Designing a minibinder for a clostridial nucleotidyl transferase domain

A phenylalanine on a target helix is the landmark of this site, which also takes in hydrophobic strand residues and a cluster of aspartates. The target is a polymerase nucleotidyl transferase domain-containing protein from Clostridia. All structures and outcomes here are computed predictions, not laboratory measurements.

Target sequence: MSPNQKAIDIARLYVETLRKKNLPIKSVILFGSQARGDYESDSDIDVLVVTEKLDAKIREVILNEAFEISLDKDVVLIPLIYDLEKFESPLFRSGPLYQSISREGIIILAYPHFRG

Starting binder: DDDDDDDDDDDDELDLYERIKDIFREFHHISKSYLKKYGKSKKNRKGIREILRIGHVYLMQKMNDVLEDSDIDLDEYKKKMQKLIDKLEKRLKK

Predicted complex (target, then binder):
């Protein structure tokens, strides 16, 4: 199975909208069925958004932009939002989500040292 | 069919995450149907979009939360989404 190019393109658009909002985004990774290639036509688009810092205002913008894209493109775009400290933490790195993303994730915006 | 989910197993984080996605997908499709059918008036569109935003943001936040807390009641999420759908229906029946 091949990754969904439409989902990749939507994730790239999402990165563009977040960067235009001057958010401190360090990495965006597409994962889940869209990255594995076992998606269906109405499947969600899962992205991990890693920020340098995270507060309520930053989270609100990230979620609101995902909502706007979801309506505009008629998709379900679901961001998981981690700050850099959490993304690099041993707890996250030992968890099943990190293992799934490491195994099958597609990097949309690269973080220079994407390893445990 | 949405209210008949009685599968409250104590599964891992990814299984719960996938189960919440099903709820989100259903809410999104219902929401788009309402917006398409009733969203031509600027006032109706604004109100419908706000209800849709509330539901989308709630589920997105819960997707973020579920990976930190495996003790989750999926029925609570379904009930919240149904309440938002009910609010939409009340708004549109006037």
């Amino acid at each position: 199975m091949s990754p969904n190019q439409k989902a990749i393109d939507i994730a790239r658009l999402y990165v563009e909208t977040l960067r235009k909002k001057n958010l401190p985004i360090k990495s965006v990774i597409l994962f889940g069925s869209q990255a594995r290639g076992d998606y269906e036509s109405d499947s969600d688009i899962d992205v991990l958004v890693v920020t340098e810092k995270l507060d309520a205002k930053i989270r609100e913008v990230i979620l609101n932009e995902a909502f706007e894209i979801s309506l505009d493109k008629d998709v379900v775009l679901i961001p998981l939002i981690y700050d850099l400290e959490k993304f690099e933490s041993p707890l996250f790195r030992s968890g099943p989500l990190y293992q799934s993303i490491s195994r099958e994730g597609i990097i949309i915006l690269a973080y220079p040292h994407f390893r445990g | 069919d949405d209210d008949d989910d009685d599968d409250d197993d104590d599964d891992d984080e990814l299984d719960l995450y996938e189960r919440i996605k099903d709820i989100f997908r259903e809410f999104h499709h219902i929401s788009k149907s309402y917006l398409k059918k009733y969203g031509k008036s600027k006032k109706n569109r604004k109100g419908i979009r706000e209800i849709l935003r509330i539901g989308h943001v709630y589920l997105m936040q819960k997707m973020n939360d579920v990976l930190e807390d495996s003790d989750i009641d999926l029925d609570e999420y379904k009930k919240k989404m149904q309440k938002l759908i009910d609010k939409l229906e009340k708004r549109l029946k006037k």

This 94-residue binder, our first lead, lays helix 2 across that phenylalanine, target F67, while helix 1 reaches the aspartates. Each candidate is made from the current lead and compared with it.

1. Binder N64 hydrogen-bonds to the backbone of target P79 and I81 and rests against L80. May I ask, does N64→T loosen the binder's hold? Prediction: No, the hold is about the same, and the lead stays. Threonine only grazes the target, but binder E13 and Y17 gain contacts with target L97, perhaps offsetting the lost bonds.

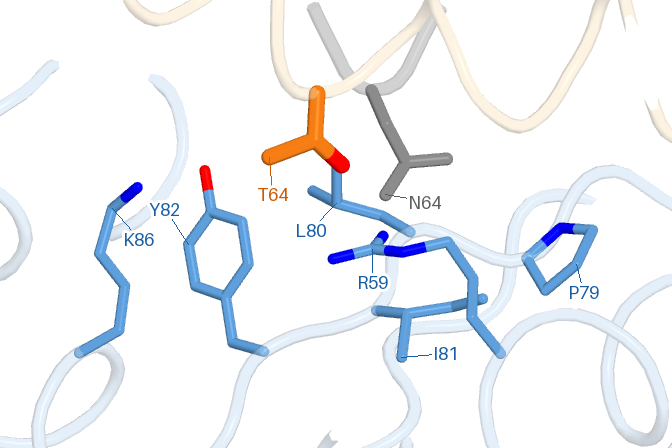
N64→T near target P79, L80 and I81, with the old side chain gray, the new one orange and target residues blue. Dashes in these pictures mark polar contacts in a single prediction; some don't hold up in repeat predictions, and the text doesn't count them.

2. Binder L67 lies against target L80 and L97. What is your verdict on L67→I: a help, a hindrance, or neither? Prediction: Neither, really, so leucine stays. Isoleucine keeps target L80 and exchanges L97 for Y82, apparently an even trade of hydrophobic contact.

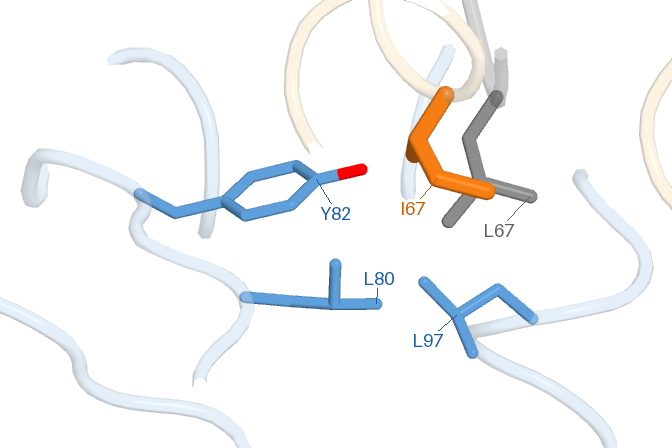
L67→I with target L80, Y82 and L97.

3. Binder K21 forms salt bridges with target D44 and D46 and touches I78. Binder K32 meets target L71 and D74, while binder L52 and H56 lean on target F67. Can you tell me whether K21→N, K32→N, L52→I and H56→I compromise binding? Prediction: Yes, severely, and they are dropped. No reliable bound arrangement emerges, so we cannot read new contacts or single out a culprit.

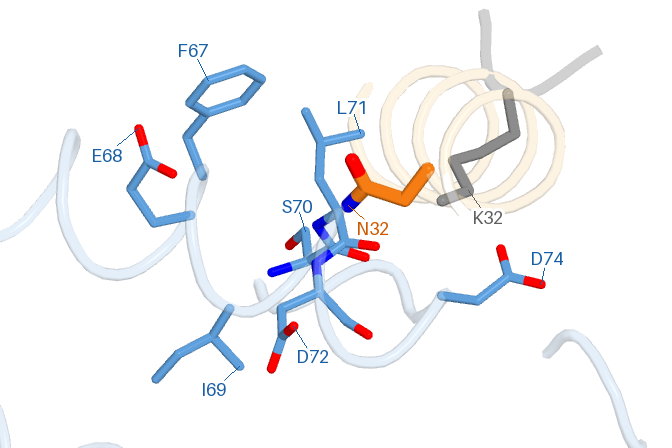
K32→N, overlaid on the earlier pose, near target S70, L71 and D74.

4. Binder H28 hydrogen-bonds to target D74 and the V75 backbone; binder K21, K32 and H56 sit as just described. Would you estimate that K21→Y, H28→W, K32→Y and H56→V improve, impair or maintain binding? Prediction: They likely impair it, and the lead stands. The binder shifts, with Y21 bonding to target D46, W28 reaching target F67, Y32 bonding to target D74 and V56 meeting target L63. The larger rings may force a poorer fit despite these contacts.

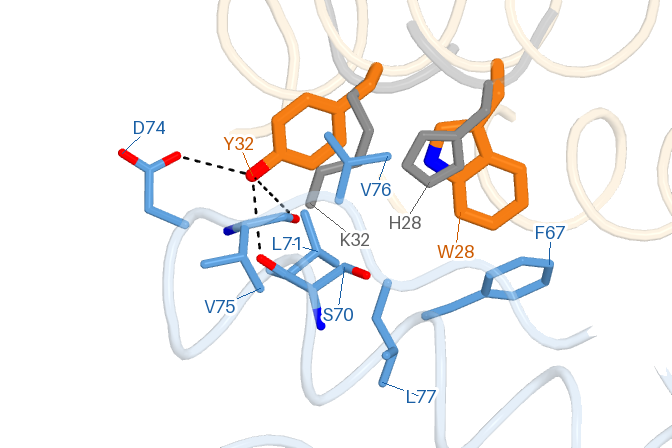
H28→W and K32→Y near target F67, D74 and V76, with the old binder overlaid on the new pose.

5. Binder R53 hydrogen-bonds to target N64 and lies along F67. Does R53→M reduce the hold? Prediction: No, it is essentially unaffected, and arginine stays. Methionine loses the bond but still covers target F67, suggesting that the nonpolar stretch of arginine does the useful work.

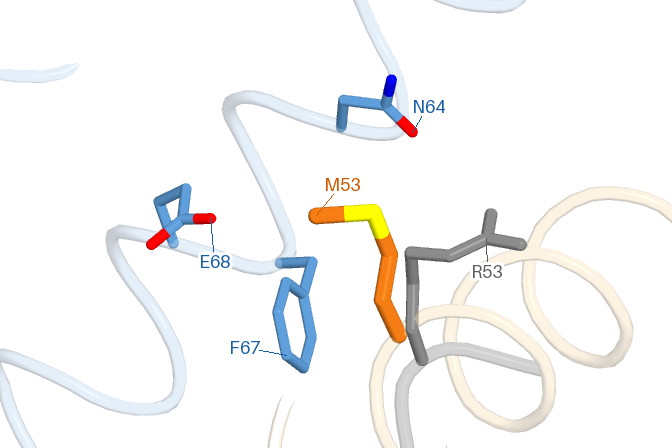
R53→M with target N64, F67 and E68.

6. Binder R49 pairs with target E68, binder E68 pairs with target K86, and binder R53 and H56 touch target F67. How would you judge R49→I, R53→H, H56→V and E68→M: help, hindrance or neither? Prediction: A major hindrance, so none is kept. Binder I49, H53 and V56 all touch target F67, but M68 hardly reaches target K86. Losing both salt bridges is a plausible cause, though no mutation is tested alone.

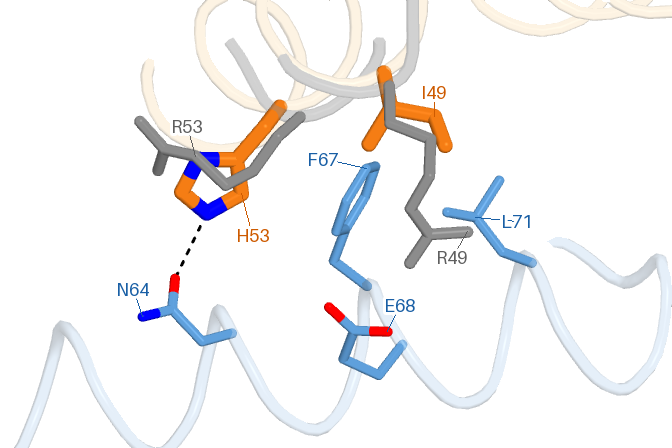
R53→H and R49→I with target N64, F67, E68 and L71.

7. Binder F24 touches target V76 and I78, and binder L52 touches target F67. Binder M60 nestles among target L63, A66, F67 and P79, while binder N64 bonds to the target's strand backbone. Do F24→L, L52→W, M60→W and N64→V compromise binding? Prediction: Yes, badly, and the lead is unchanged. The binder moves: L24 keeps target I78 and W52 keeps target F67, but W60 ends up on target L80 and V64 on target Y82. Tryptophan may be too bulky for the methionine's niche, though the other mutations could share the blame.

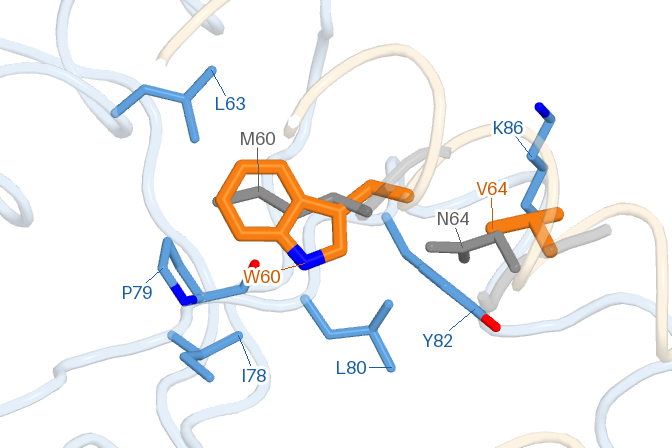
M60→W and N64→V near target L63, P79, L80 and Y82, with the old binder overlaid on the new pose.

8. Binder K21 and R25 both pair with target D44, binder R49 pairs with target E68, and binder F24 covers target V76 and I78. Do you expect K21→E, F24→Y, R25→A and R49→L to improve, impair or maintain binding? Prediction: They likely impair it greatly, and are discarded. The model finds no dependable placement. Stripping positive charges and adding a negative one probably suits this acidic surface poorly.

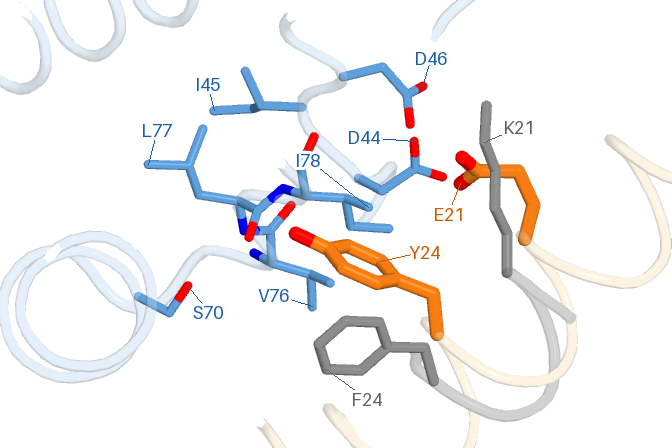
F24→Y and K21→E, overlaid on the earlier pose, near target D44, D46, V76 and I78.

9. Binder M63 rests on target I78. If I may ask, does M63→Y weaken the hold? Prediction: No, the hold becomes much firmer, and this candidate is now the current lead. Tyrosine spans target I78 and L80 and hydrogen-bonds to D46. A ring tipped with a hydroxyl seems well matched to a spot where hydrophobic surface borders an aspartate.

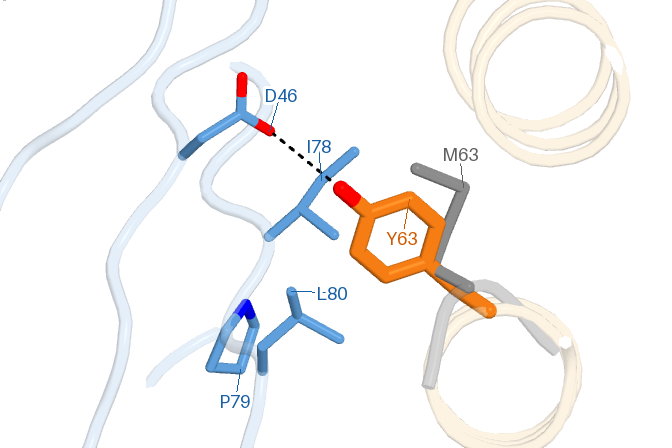
M63→Y with target D46, I78, P79 and L80.

10. Binder H56 sits against target F67. What is your verdict on H56→F: help, hindrance or neither? Prediction: A hindrance, so histidine stays. Phenylalanine touches both target L63 and F67, but the binder shifts, and its F24 and M60 lose target V76 and A66, respectively. The local gain appears to cost packing elsewhere.

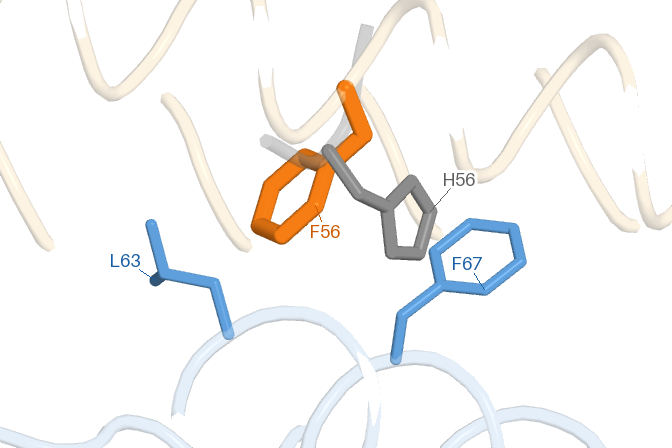
H56→F with target L63 and F67, the old binder overlaid on the new pose.

11. Binder K21 still bridges target D44 and D46 and touches I78. Can you tell me whether K21→E alone compromises binding? Prediction: Yes, severely, and lysine stays. Glutamate puts a negative charge beside both target aspartates, so attraction probably turns into repulsion.

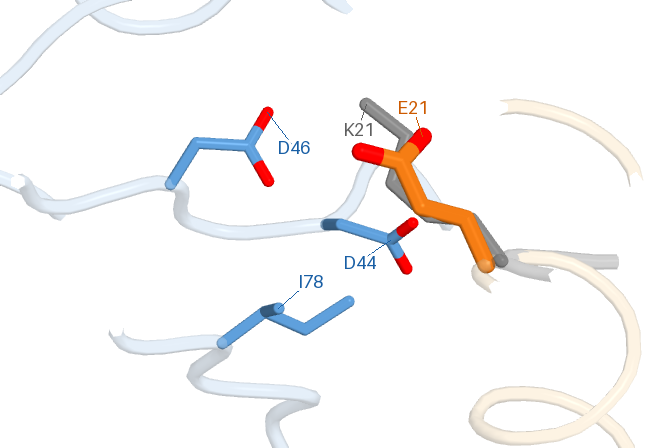
K21→E with target D44, D46 and I78.

12. Return to binder H56, against target F67. Would H56→N improve, impair or maintain binding? Prediction: It likely impairs it greatly, and is not kept. Asparagine still touches target F67 and bonds to target N64, but the pose changes, breaking the salt bridge from binder K21 to target D44 and the bond from binder H28 to target D74. With both a more hydrophobic and a smaller replacement moving the binder, histidine's particular shape and polarity may set the alignment.

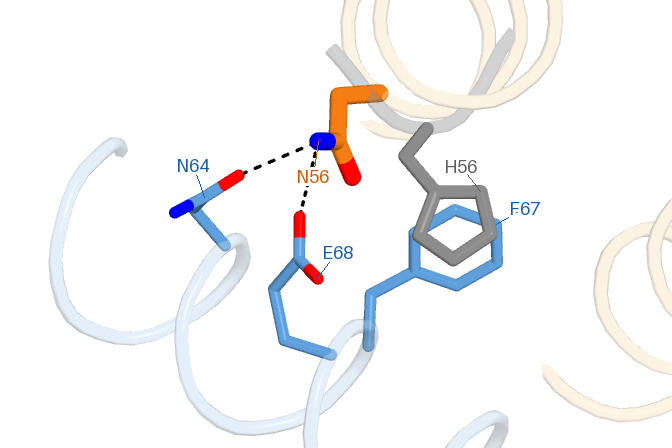
H56→N with target N64, F67 and E68, the old binder overlaid on the new pose.

13. Binder K21 and R25 pair with target D44, binder H28 bonds to target D74 and V75, and binder R53 meets target N64 and F67. Do K21→V, R25→Q, H28→W and R53→T reduce the hold? Prediction: Yes, sharply, and the current lead stands. No trustworthy complex is obtained. Removing so many polar links at once may be responsible, but their separate effects are unknown.

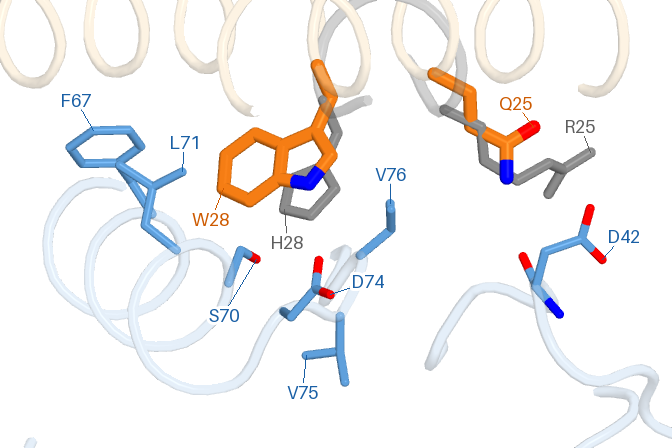
H28→W and R25→Q, overlaid on the earlier pose, near target D42, L71, D74 and V76.

14. Binder E13 only brushes target P96. Would you call E13→F a help, a hindrance, or neither? Prediction: A large hindrance, and it is dropped. Phenylalanine likewise just skims target P96. Farther away, binder Y17 gains contacts while binder F24 and M60 lose some, but the local contacts do not explain the result.

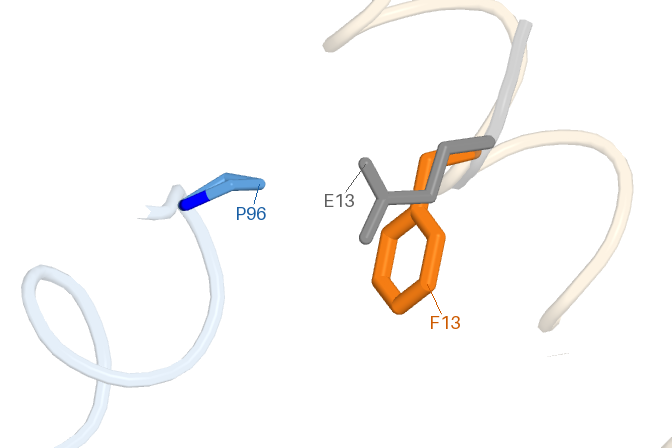
E13→F with target P96.

15. Binder E13 lies near target P96, binder F24 covers target V76 and I78, and binder Q61 touches target L63. Binder Y77, on helix 3, has no lasting target contact. Do E13→P, F24→I, Q61→R and Y77→T compromise binding? Prediction: They don't; they strengthen it, and all four join M63→Y in the current lead. Binder P13 settles on target P96, I24 keeps target I78, and T77 stays out of contact. Binder L67 gains target Y82 and K86. Better packing may outweigh the like charges of binder R61 and target R59, now close together, but no single mutation can take the credit.

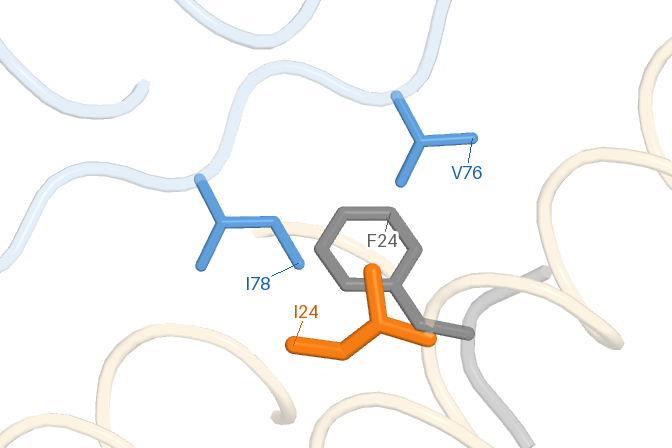
F24→I with target V76 and I78.

16. In this lead, binder K21 touches target I78 and forms salt bridges with D44 and D46. What is your estimate for K21→I: improved, impaired or maintained binding? Prediction: Likely maintained, so lysine stays. Isoleucine lies against target D44 and I78 with no salt bridge. Packing can apparently substitute for positive charge here, which suggests that glutamate's trouble is mainly repulsion.

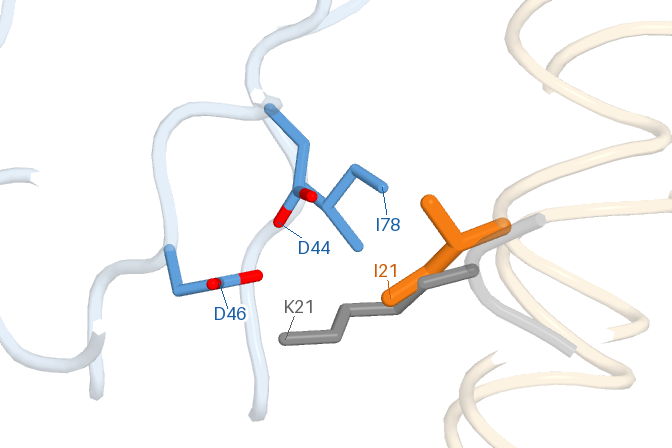
K21→I with target D44, D46 and I78.

17. Binder K90, on helix 3, makes no persistent contact with the target. Does K90→A lessen the hold? Prediction: No, the hold is about the same, and the current lead stays. Alanine makes no lasting contact either, as we would expect of a position outside the interface.

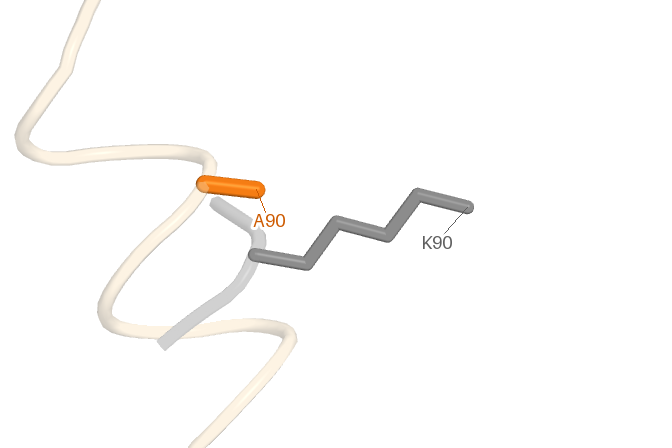
K90→A, with no target residue close enough to be drawn.

The best design overall is candidate 15, carrying E13→P, F24→I, Q61→R, M63→Y and Y77→T. It is predicted to bind far better than the start, and its interface is modelled with confidence.

Final binder: DDDDDDDDDDDDPLDLYERIKDIIREFHHISKSYLKKYGKSKKNRKGIREILRIGHVYLMRKYNDVLEDSDIDLDETKKKMQKLIDKLEKRLKK

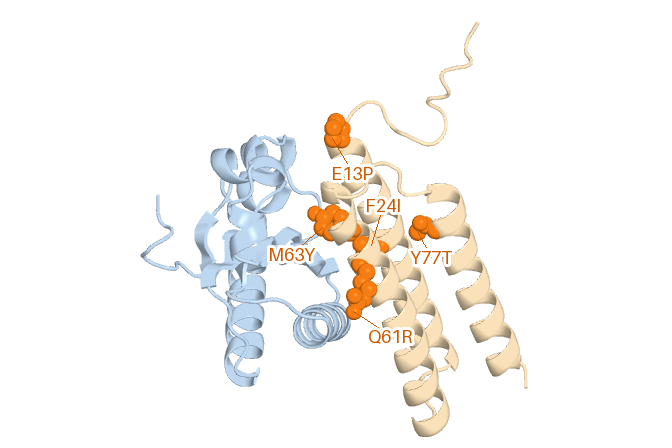
The final complex, with the target pale blue, the binder pale orange and the side chains that differ from the start as orange spheres.

So what does this target want? The predictions most clearly favor tyrosine at binder position 63, over target I78 and L80. Its hydrogen bond to target D46 is absent from the final model, so packing may be the more durable contribution. Around target L63 and F67, they favor keeping binder H56 and nonpolar surface from L52, V57 and M60, with arginine or methionine at 53. Binder N64 bonds to the target's strand backbone, though threonine is tolerated, and leucine or isoleucine serves at binder position 67.

On helix 1, the favored design sets P13 and L14 against target P96, I24 against target I78, R25 against target D44, and H28 and K32 against target D74. Binder position 21 accepts lysine or isoleucine. On helix 2, binder R49 and E68 retain their oppositely charged partners.

The predictions argue against a negative charge at binder position 21, phenylalanine at 13, and phenylalanine or asparagine at 56. More tentatively, they discourage removing several salt bridges together or crowding the interface with several large rings that move the binder out of its pose.